Student: What are we starting from? I have these two sequences.

The target, a lipocalin-like domain-containing protein from Segetibacter: MKKSFFCLLLITLVSGSIKAQLANSKWKGVLELGSPVNVSFEFGKDTLAVMNLDQSSVLETMIYKVTNSTFTLVKVSGQSDCETSTIGKYKYEIKENTLILTTIEDVCEDRGPVLNNLKLVKNT

The starting nanobody: DVQLQESGGGLVQAGGSLRLSCAASGSTSGIYIVGWWRQAPGKEREFVARIIENLGIQLADSVKGRFTISIDSAENTLALQMNRLKPEDTAVYYCFAIADEQYWGQGTQVTVSS

Modelled complex:
């Protein structure tokens, strides 16, 4: 009982510091999906929605988790051929208003190569 | 590491019901997705149902209204209640979890006879 509560608080504090930089934030950029597509990466509490700004539609909704140096994505719904069981693992870096993603491991070809070395700018 | 063990499979007539259970052991505190997939002979595995922490339940269209997924907190198990079973529900059913990696049970056979 106390052990589970303290573990949850400790995880929340570590994840909350990193997660606070992402949660409830929006980041704009361009994805190469055969042609350039203007997108917004919209982070909720536990979800990431990738919005197509050119068509005002949702490309993908995913669950994101931040654990130490790993940022992970698992598909909820969307236009990719990613299986919902596939875990994509990424590094992320936030410098001022820039978010940079680097692929560690993601076997989904619709996601791994597309997000590798992706730069996004915070939408103020 | 996570170990998953299914139980509750068997032979049942069409229109009948079965309840599958999945017990987890090992390093389970990091699990944030649990669910069920199935694989019929000669077919690719297919999604059945899952629970996503803080987001809720997803069910495959083919089982909506017939199957219910839940966590039994008293038994600390994942359950799949399968009602109004059809011959096309015949498959090996796999318990599935996501934490640091994917984890799969060994499967339990469900056979629905006409």
């Amino acid at each position: 009982m106390k052990k589970s509560f303290f573990c949850l608080l400790l995880i929340t504090l570590v994840s909350g510091s990193i997660k606070a930089q992402l949660a409830n934030s929006k980041w704009k950029g361009v994805l190469e999906l055969g042609s350039p597509v203007n997108v917004s990466f919209e982070f909720g509490k536990d979800t990431l929605a990738v919005m197509n700004l050119d068509q005002s539609s949702v490309l993908e909704t995913m669950i994101y988790k931040v654990t130490n140096s790993t940022f992970t994505l698992v598909k909820v719904s969307g236009q990719s051929d990613c299986e919902t069981s596939t875990i994509g693992k990424y590094k992320y870096e936030i410098k001022e208003n820039t978010l940079i993603l680097t692929t560690i491991e993601d076997v989904c070809e619709d996601r791994g190569p597309v997000l590798n070395n992706l730069k996004l700018v915070k939408n103020t | 590491d996570v170990q998953l063990q299914e139980s509750g499979g068997g032979l049942v007539q069409a229109g009948g019901s079965l309840r599958l259970s999945c017990a987890a052991s090992g390093s389970t505190s990091g699990i944030y997705i649990v669910g069920w997939w199935r694989q019929a002979p000669g077919k690719e595995r297919e999604f059945v149902a899952r629970i996503i922490e803080n987001l809720g339940i997803q069910l495959a269209d083919s089982v909506k209204g017939r199957f219910t997924i839940s966590i039994d907190s008293a038994e600390n198990t994942l359950a799949l209640q399968m009602n109004r079973l059809k011959p096309e529900d015949t498959a090996v059913y796999y318990c599935f979890a996501i934490a640091d990696e994917q984890y799969w049970g060994q499967g339990t056979q469900v056979t629905v006879s006409s």

Tutor: Every structure and binding outcome here is computed, not measured. Numbering runs sequentially along each chain. The binder's CDR1 and CDR2 loops cover strand residues around target I63 and V74, while CDR3 lies against the loop carrying target S85 and I87. Binder R45 and E101 form salt bridges with target E83 and K89, respectively.

Student: The first step is I31P, at a CDR1 position with no steady target contact. True or false: predicted binding falls below the starting baseline.

Tutor: True, by a wide margin, and no reliable pose emerges. Contacts don't explain it, though proline may distort the loop.

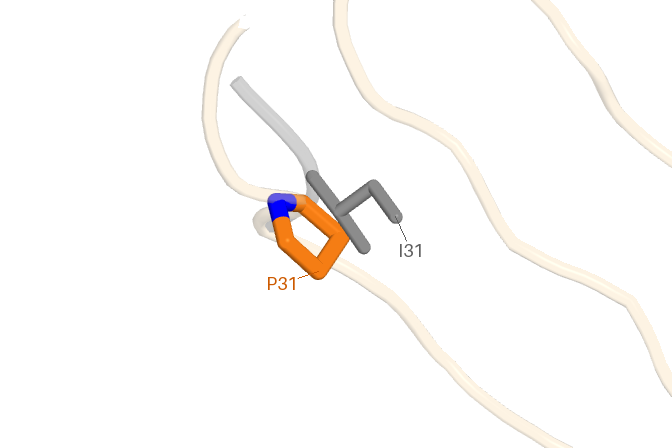
I31P overlaid on the earlier pose, with the old side chain gray, the new one orange, and no target residue, otherwise blue, near enough to draw. Throughout, dashed lines are the polar contacts of just the one model drawn; a bond that most other predictions lack is treated as absent in the text.

Student: In CDR3, E101 pairs with target K89, while Q102 touches target S85 and hydrogen-bonds to its backbone. After E101N+Q102R, is the binder predicted to attach better?

Tutor: No, less well. R102 keeps those contacts and adds a hydrogen bond, but N101 only grazes target I87. The lost salt bridge is a plausible cause, though neither replacement is isolated.

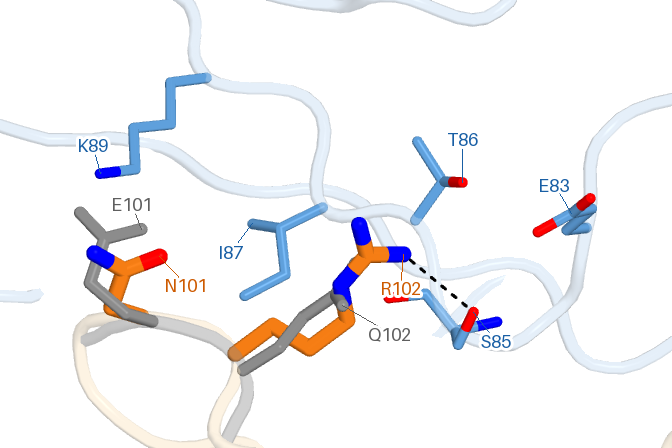
E101N+Q102R beside target S85, I87 and K89.

Student: Q58 in CDR2 brushes target V76, and D100 in CDR3 brushes target I87 and K89. Does Q58I+D100Q improve predicted binding, or is it a liability?

Tutor: It's a liability, and the pose becomes uncertain. Such faint contacts don't explain why.

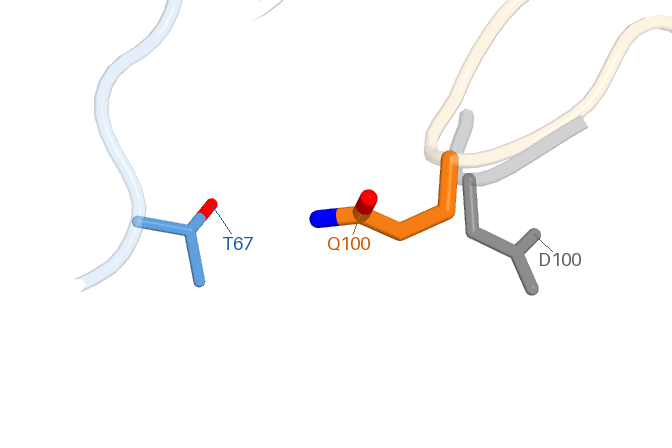
D100Q with target T67.

Student: I98 in CDR3 rests against target V74, S85 and I87. True or false: I98N weakens modelled binding.

Tutor: True, greatly, with no dependable pose. A polar amide probably suits the greasy valine and isoleucine poorly.

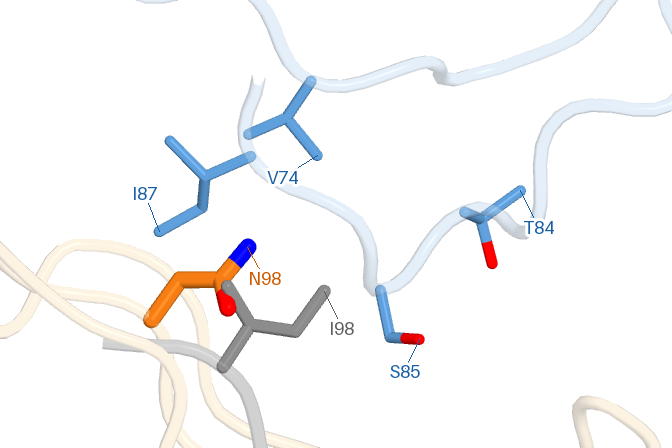
I98N among target V74, T84, S85 and I87.

Student: F96, also in CDR3, leans on target S85. Is attachment expected to be better after F96R?

Tutor: No, far worse, and the binder has no settled placement. Arginine may bury a charge without a partner.

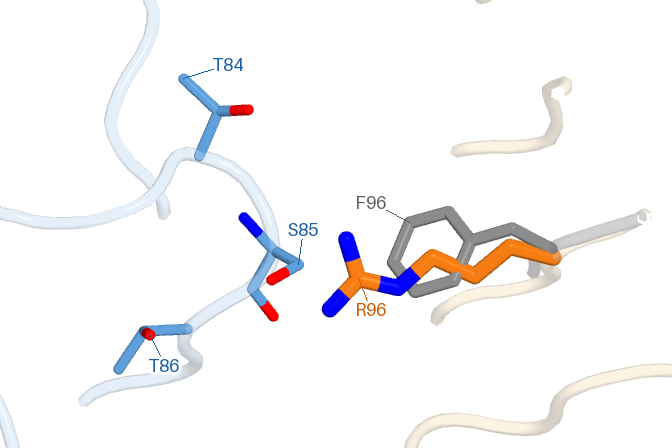
F96R overlaid on the earlier pose, near target T84, S85 and T86.

Student: R50 in CDR2 hydrogen-bonds to the backbone of target K75 and T84, and presses against the latter. Does R50S help or hurt?

Tutor: It hurts predicted binding and leaves the pose unresolved. Serine is probably too short to reach those backbone groups.

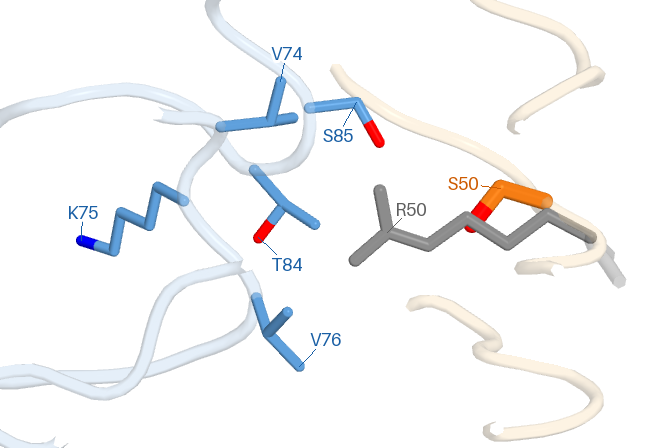
R50S with target K75, V76 and T84.

Student: I98Q replaces the isoleucine touching target V74, S85 and I87. True or false: the binder is predicted to fall short of the baseline.

Tutor: True, far short, without a trustworthy pose. The longer amide fares like asparagine, suggesting that this position needs hydrophobic packing.

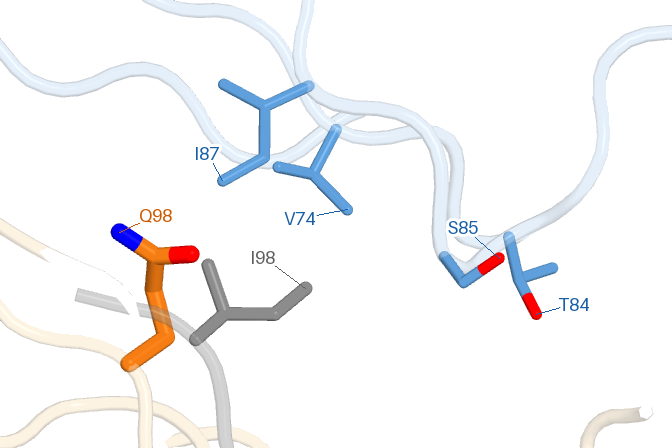
I98Q among target V74, T84, S85 and I87.

Student: F96 and Q102 both touch target S85, with Q102 bonding to its backbone. Does the modelled binder attach better after F96H+Q102T?

Tutor: Yes, and this becomes the baseline. The pose shifts: H96 now bonds to that backbone, and T102 lies against target T86 and I87. Framework W37 takes over packing against target T84 from R50, and I98 leaves target S85. Histidine may help by combining a flat ring with hydrogen bonding, but this step cannot divide the credit.

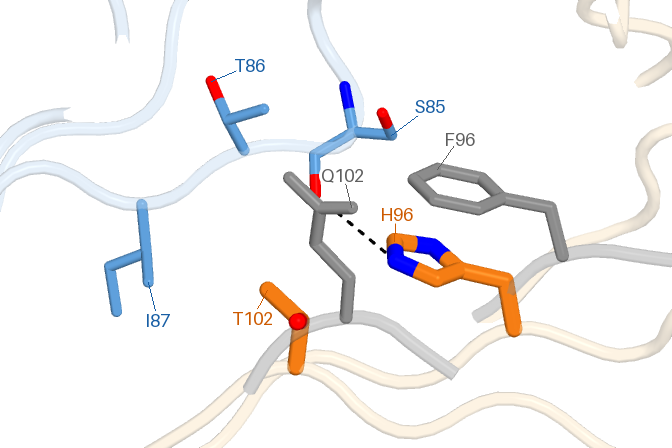
F96H+Q102T beside target S85, T86 and I87.

Student: R50 still bonds to the backbone of target K75 and T84. Is R50T an improvement or a liability?

Tutor: A large predicted liability, with no convincing pose. Threonine, like serine, presumably lacks arginine's reach and multiple hydrogen-bond donors.

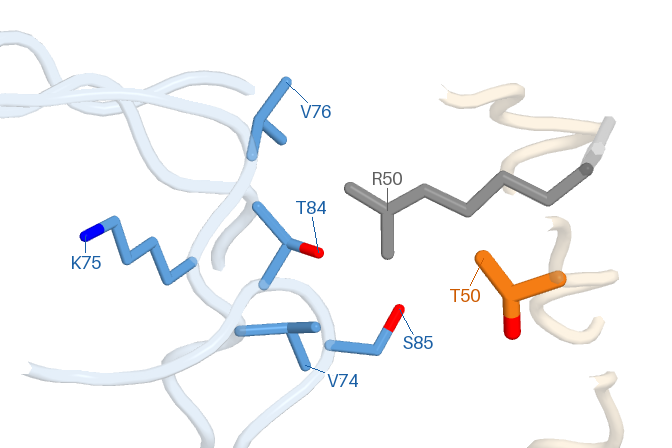
R50T with target K75, V76 and T84.

Student: I33N+R50Y changes that same arginine, plus a CDR1 residue touching target V74. True or false: computed binding drops.

Tutor: True, steeply, and the pose is undetermined. Losing either the backbone bonds or the hydrophobic contact could be responsible.

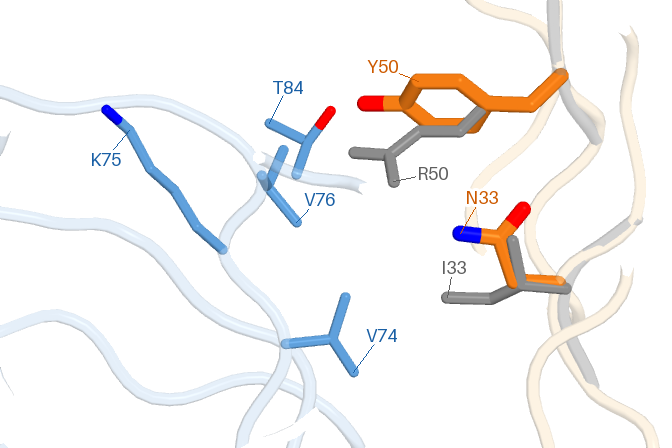
I33N+R50Y overlaid on the earlier pose, near target V74, K75 and T84.

Student: H96 touches target S85 and bonds to its backbone. With H96F, keeping T102, is attachment predicted to improve?

Tutor: No, it worsens. F96 makes no steady contact, and T102 loses target T86 and I87, despite new contacts elsewhere. This isolates a benefit of histidine, probably from its smaller, polar ring.

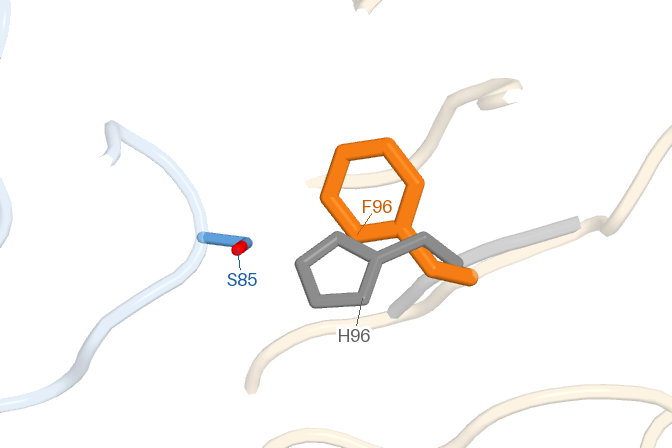
H96F beside target S85.

Student: Y32 in CDR1 lies across target I63 and K65, while I51 in CDR2 has no steady contact. Does Y32V+I51M help or hurt?

Tutor: It badly hurts predicted binding, and no clear pose remains. Valine may cover too little surface, or methionine may disturb the nanobody's own packing.

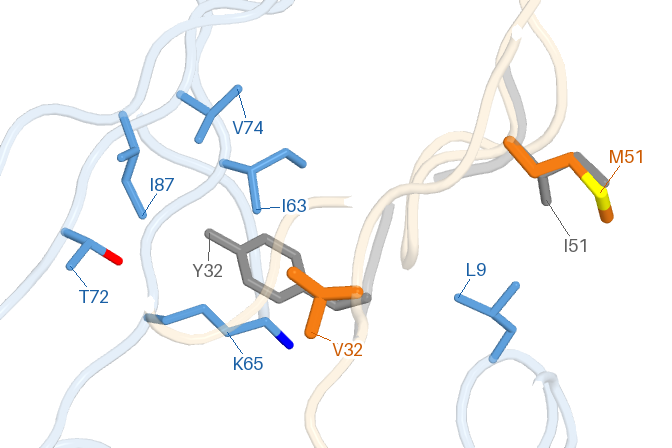
Y32V+I51M overlaid on the earlier pose, near target I63, K65 and V74.

Student: D100 now bonds through its backbone to target K89. True or false: with D100G, modelled binding no longer matches the baseline.

Tutor: False; it is about the same, and the baseline keeps D100. Glycine only skims target I87 and K89, so the aspartate side chain seems to contribute little.

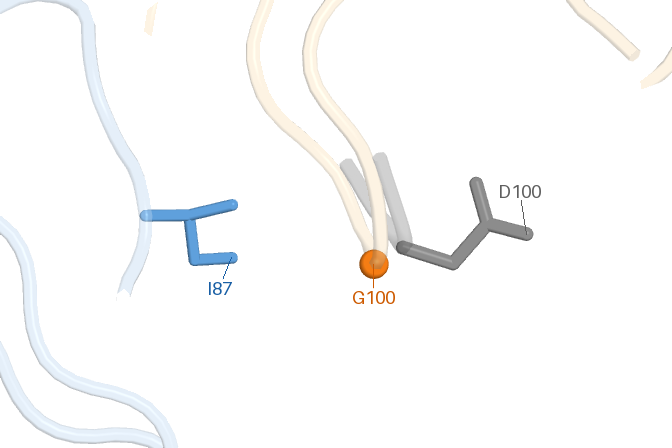
D100G beside target I87.

Student: L55 in CDR2 currently touches target V76. Is the binder expected to attach better after L55Y?

Tutor: Yes, and Y55 joins the baseline. In a shifted pose it spans target T47, I63 and V76. Binder Q58 gains a bond to the backbone of target V76, while W37 leaves target T84. The broad ring likely covers this largely nonpolar patch more fully.

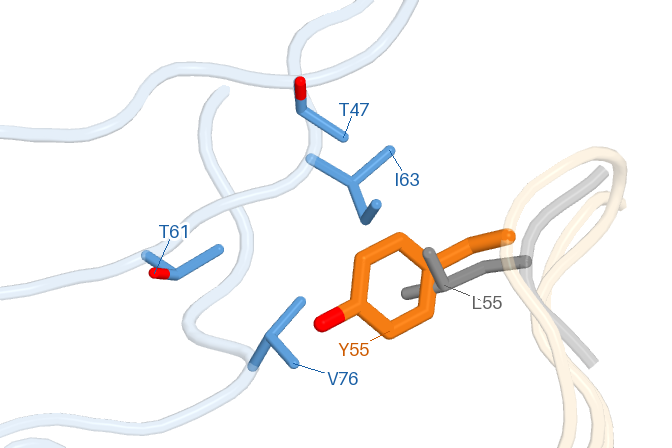
L55Y among target T47, T61, I63 and V76.

Student: I33 touches target V74, and R50 holds the backbone of target K75 and T84. Is I33F+R50G a gain or a liability?

Tutor: A severe predicted liability, lacking a reliable pose. Removing arginine's side chain could be enough, though phenylalanine may also crowd the interface.

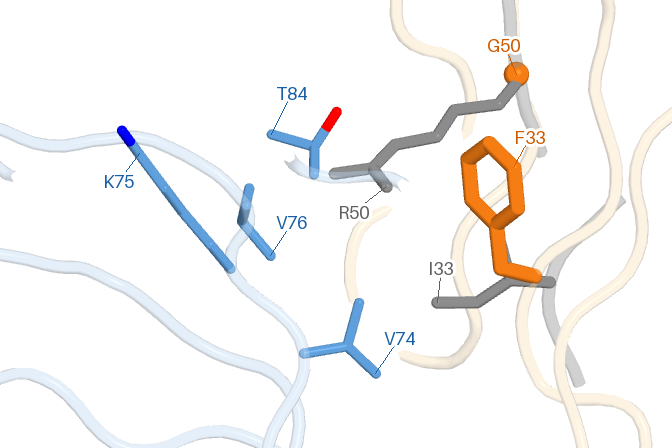
I33F+R50G overlaid on the earlier pose, near target V74, K75 and T84.

Student: H96F comes up with Y55 present, while H96 still touches and bonds to target S85. True or false: predicted binding declines.

Tutor: True. F96 again has no stable contact, and T102 trades its packing against target T86 and I87 for a bond to the backbone of target S85. Histidine appears to fit this loop better in both settings.

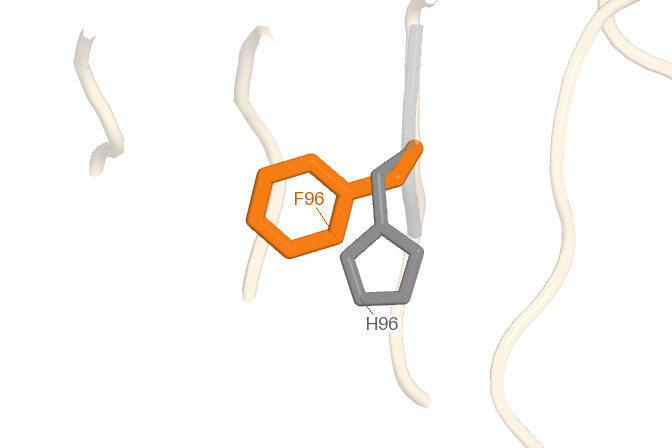
H96F with the old binder overlaid on the new pose and no target residue near enough to draw.

Student: T102 sits against target T86 and I87. Does T102N give better modelled attachment?

Tutor: Yes, and it is carried forward. N102 bonds to the backbone of target S85, while H96 loses its own bond there. Binder I33 also leaves target V74, and binder W104 leaves target S85. The short amide may offer better bonding geometry, but the contacts alone don't explain the gain.

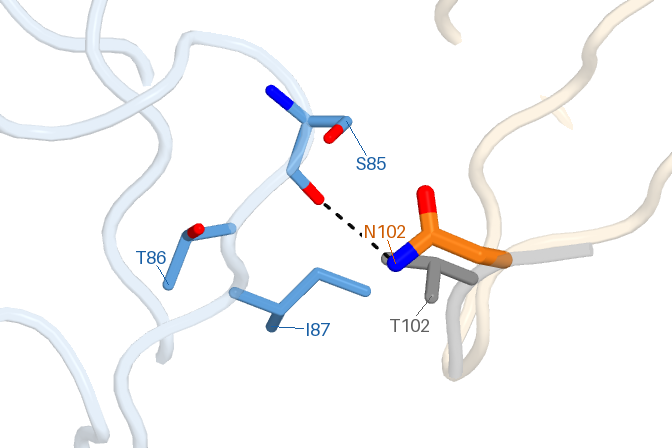
T102N beside target S85, T86 and I87.

Student: R50 bonds to target K75 and T84, and Y55 covers target T47, I63 and V76. Does R50L+Y55N help or hurt?

Tutor: It hurts predicted binding greatly, and the placement becomes uncertain. Leucine's side chain cannot hydrogen-bond and asparagine covers less surface, so both may contribute.

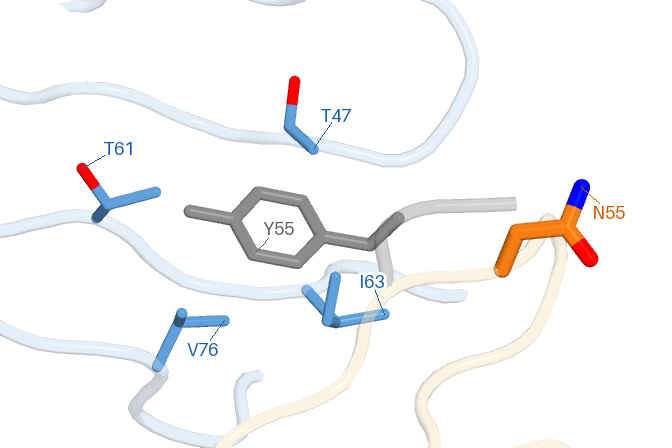
Y55N overlaid on the earlier pose, near target T47, I63 and V76.

Student: N102 bonds to the backbone of target S85. True or false: N102Y lowers expected binding.

Tutor: True. Y102 gives up that bond and rests against target T86 and I87. H96 regains its bond, but R50 and I52 lose packing against target T84 and V76, respectively. The bulky ring may unsettle the wider fit.

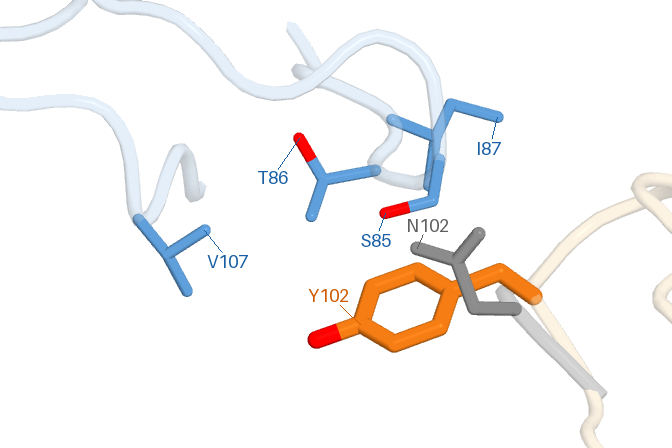
N102Y with the old binder overlaid on the new pose, near target S85, T86 and I87.

Student: Which design comes out best overall?

Tutor: The one carrying L55Y+F96H+Q102N, which is predicted to bind far better than the start and has a confidently modelled interface.

Its sequence: DVQLQESGGGLVQAGGSLRLSCAASGSTSGIYIVGWWRQAPGKEREFVARIIENYGIQLADSVKGRFTISIDSAENTLALQMNRLKPEDTAVYYCHAIADENYWGQGTQVTVSS

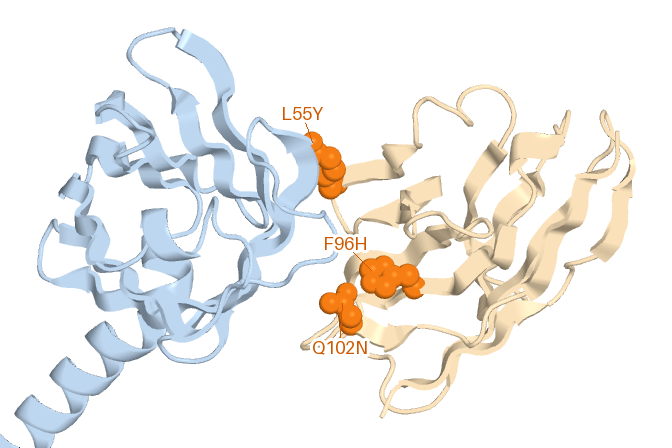
The final complex, with the target pale blue, the binder pale orange and the side chains of L55Y+F96H+Q102N as orange spheres.

Student: So what does this target want from a binder?

Tutor: The predictions favor nonpolar cover over its strands and polar partners along its loop. Binder Y55 spreads an aromatic ring across target T47, I63 and V76, and hydrophobic I98 meets target V74 and I87. Long R50 reaches the backbone of target K75 and T84. Beside target S85, the preferred binder residues are histidine at 96 and a short amide at 102.

Binder Y32 on target I63 and K65, and E101 paired with target K89, also look worth keeping, though each is replaced only alongside another residue. The predictions argue against removing R50, or placing amides at binder position 98, arginine or phenylalanine at 96, tyrosine at 102, or proline at 31.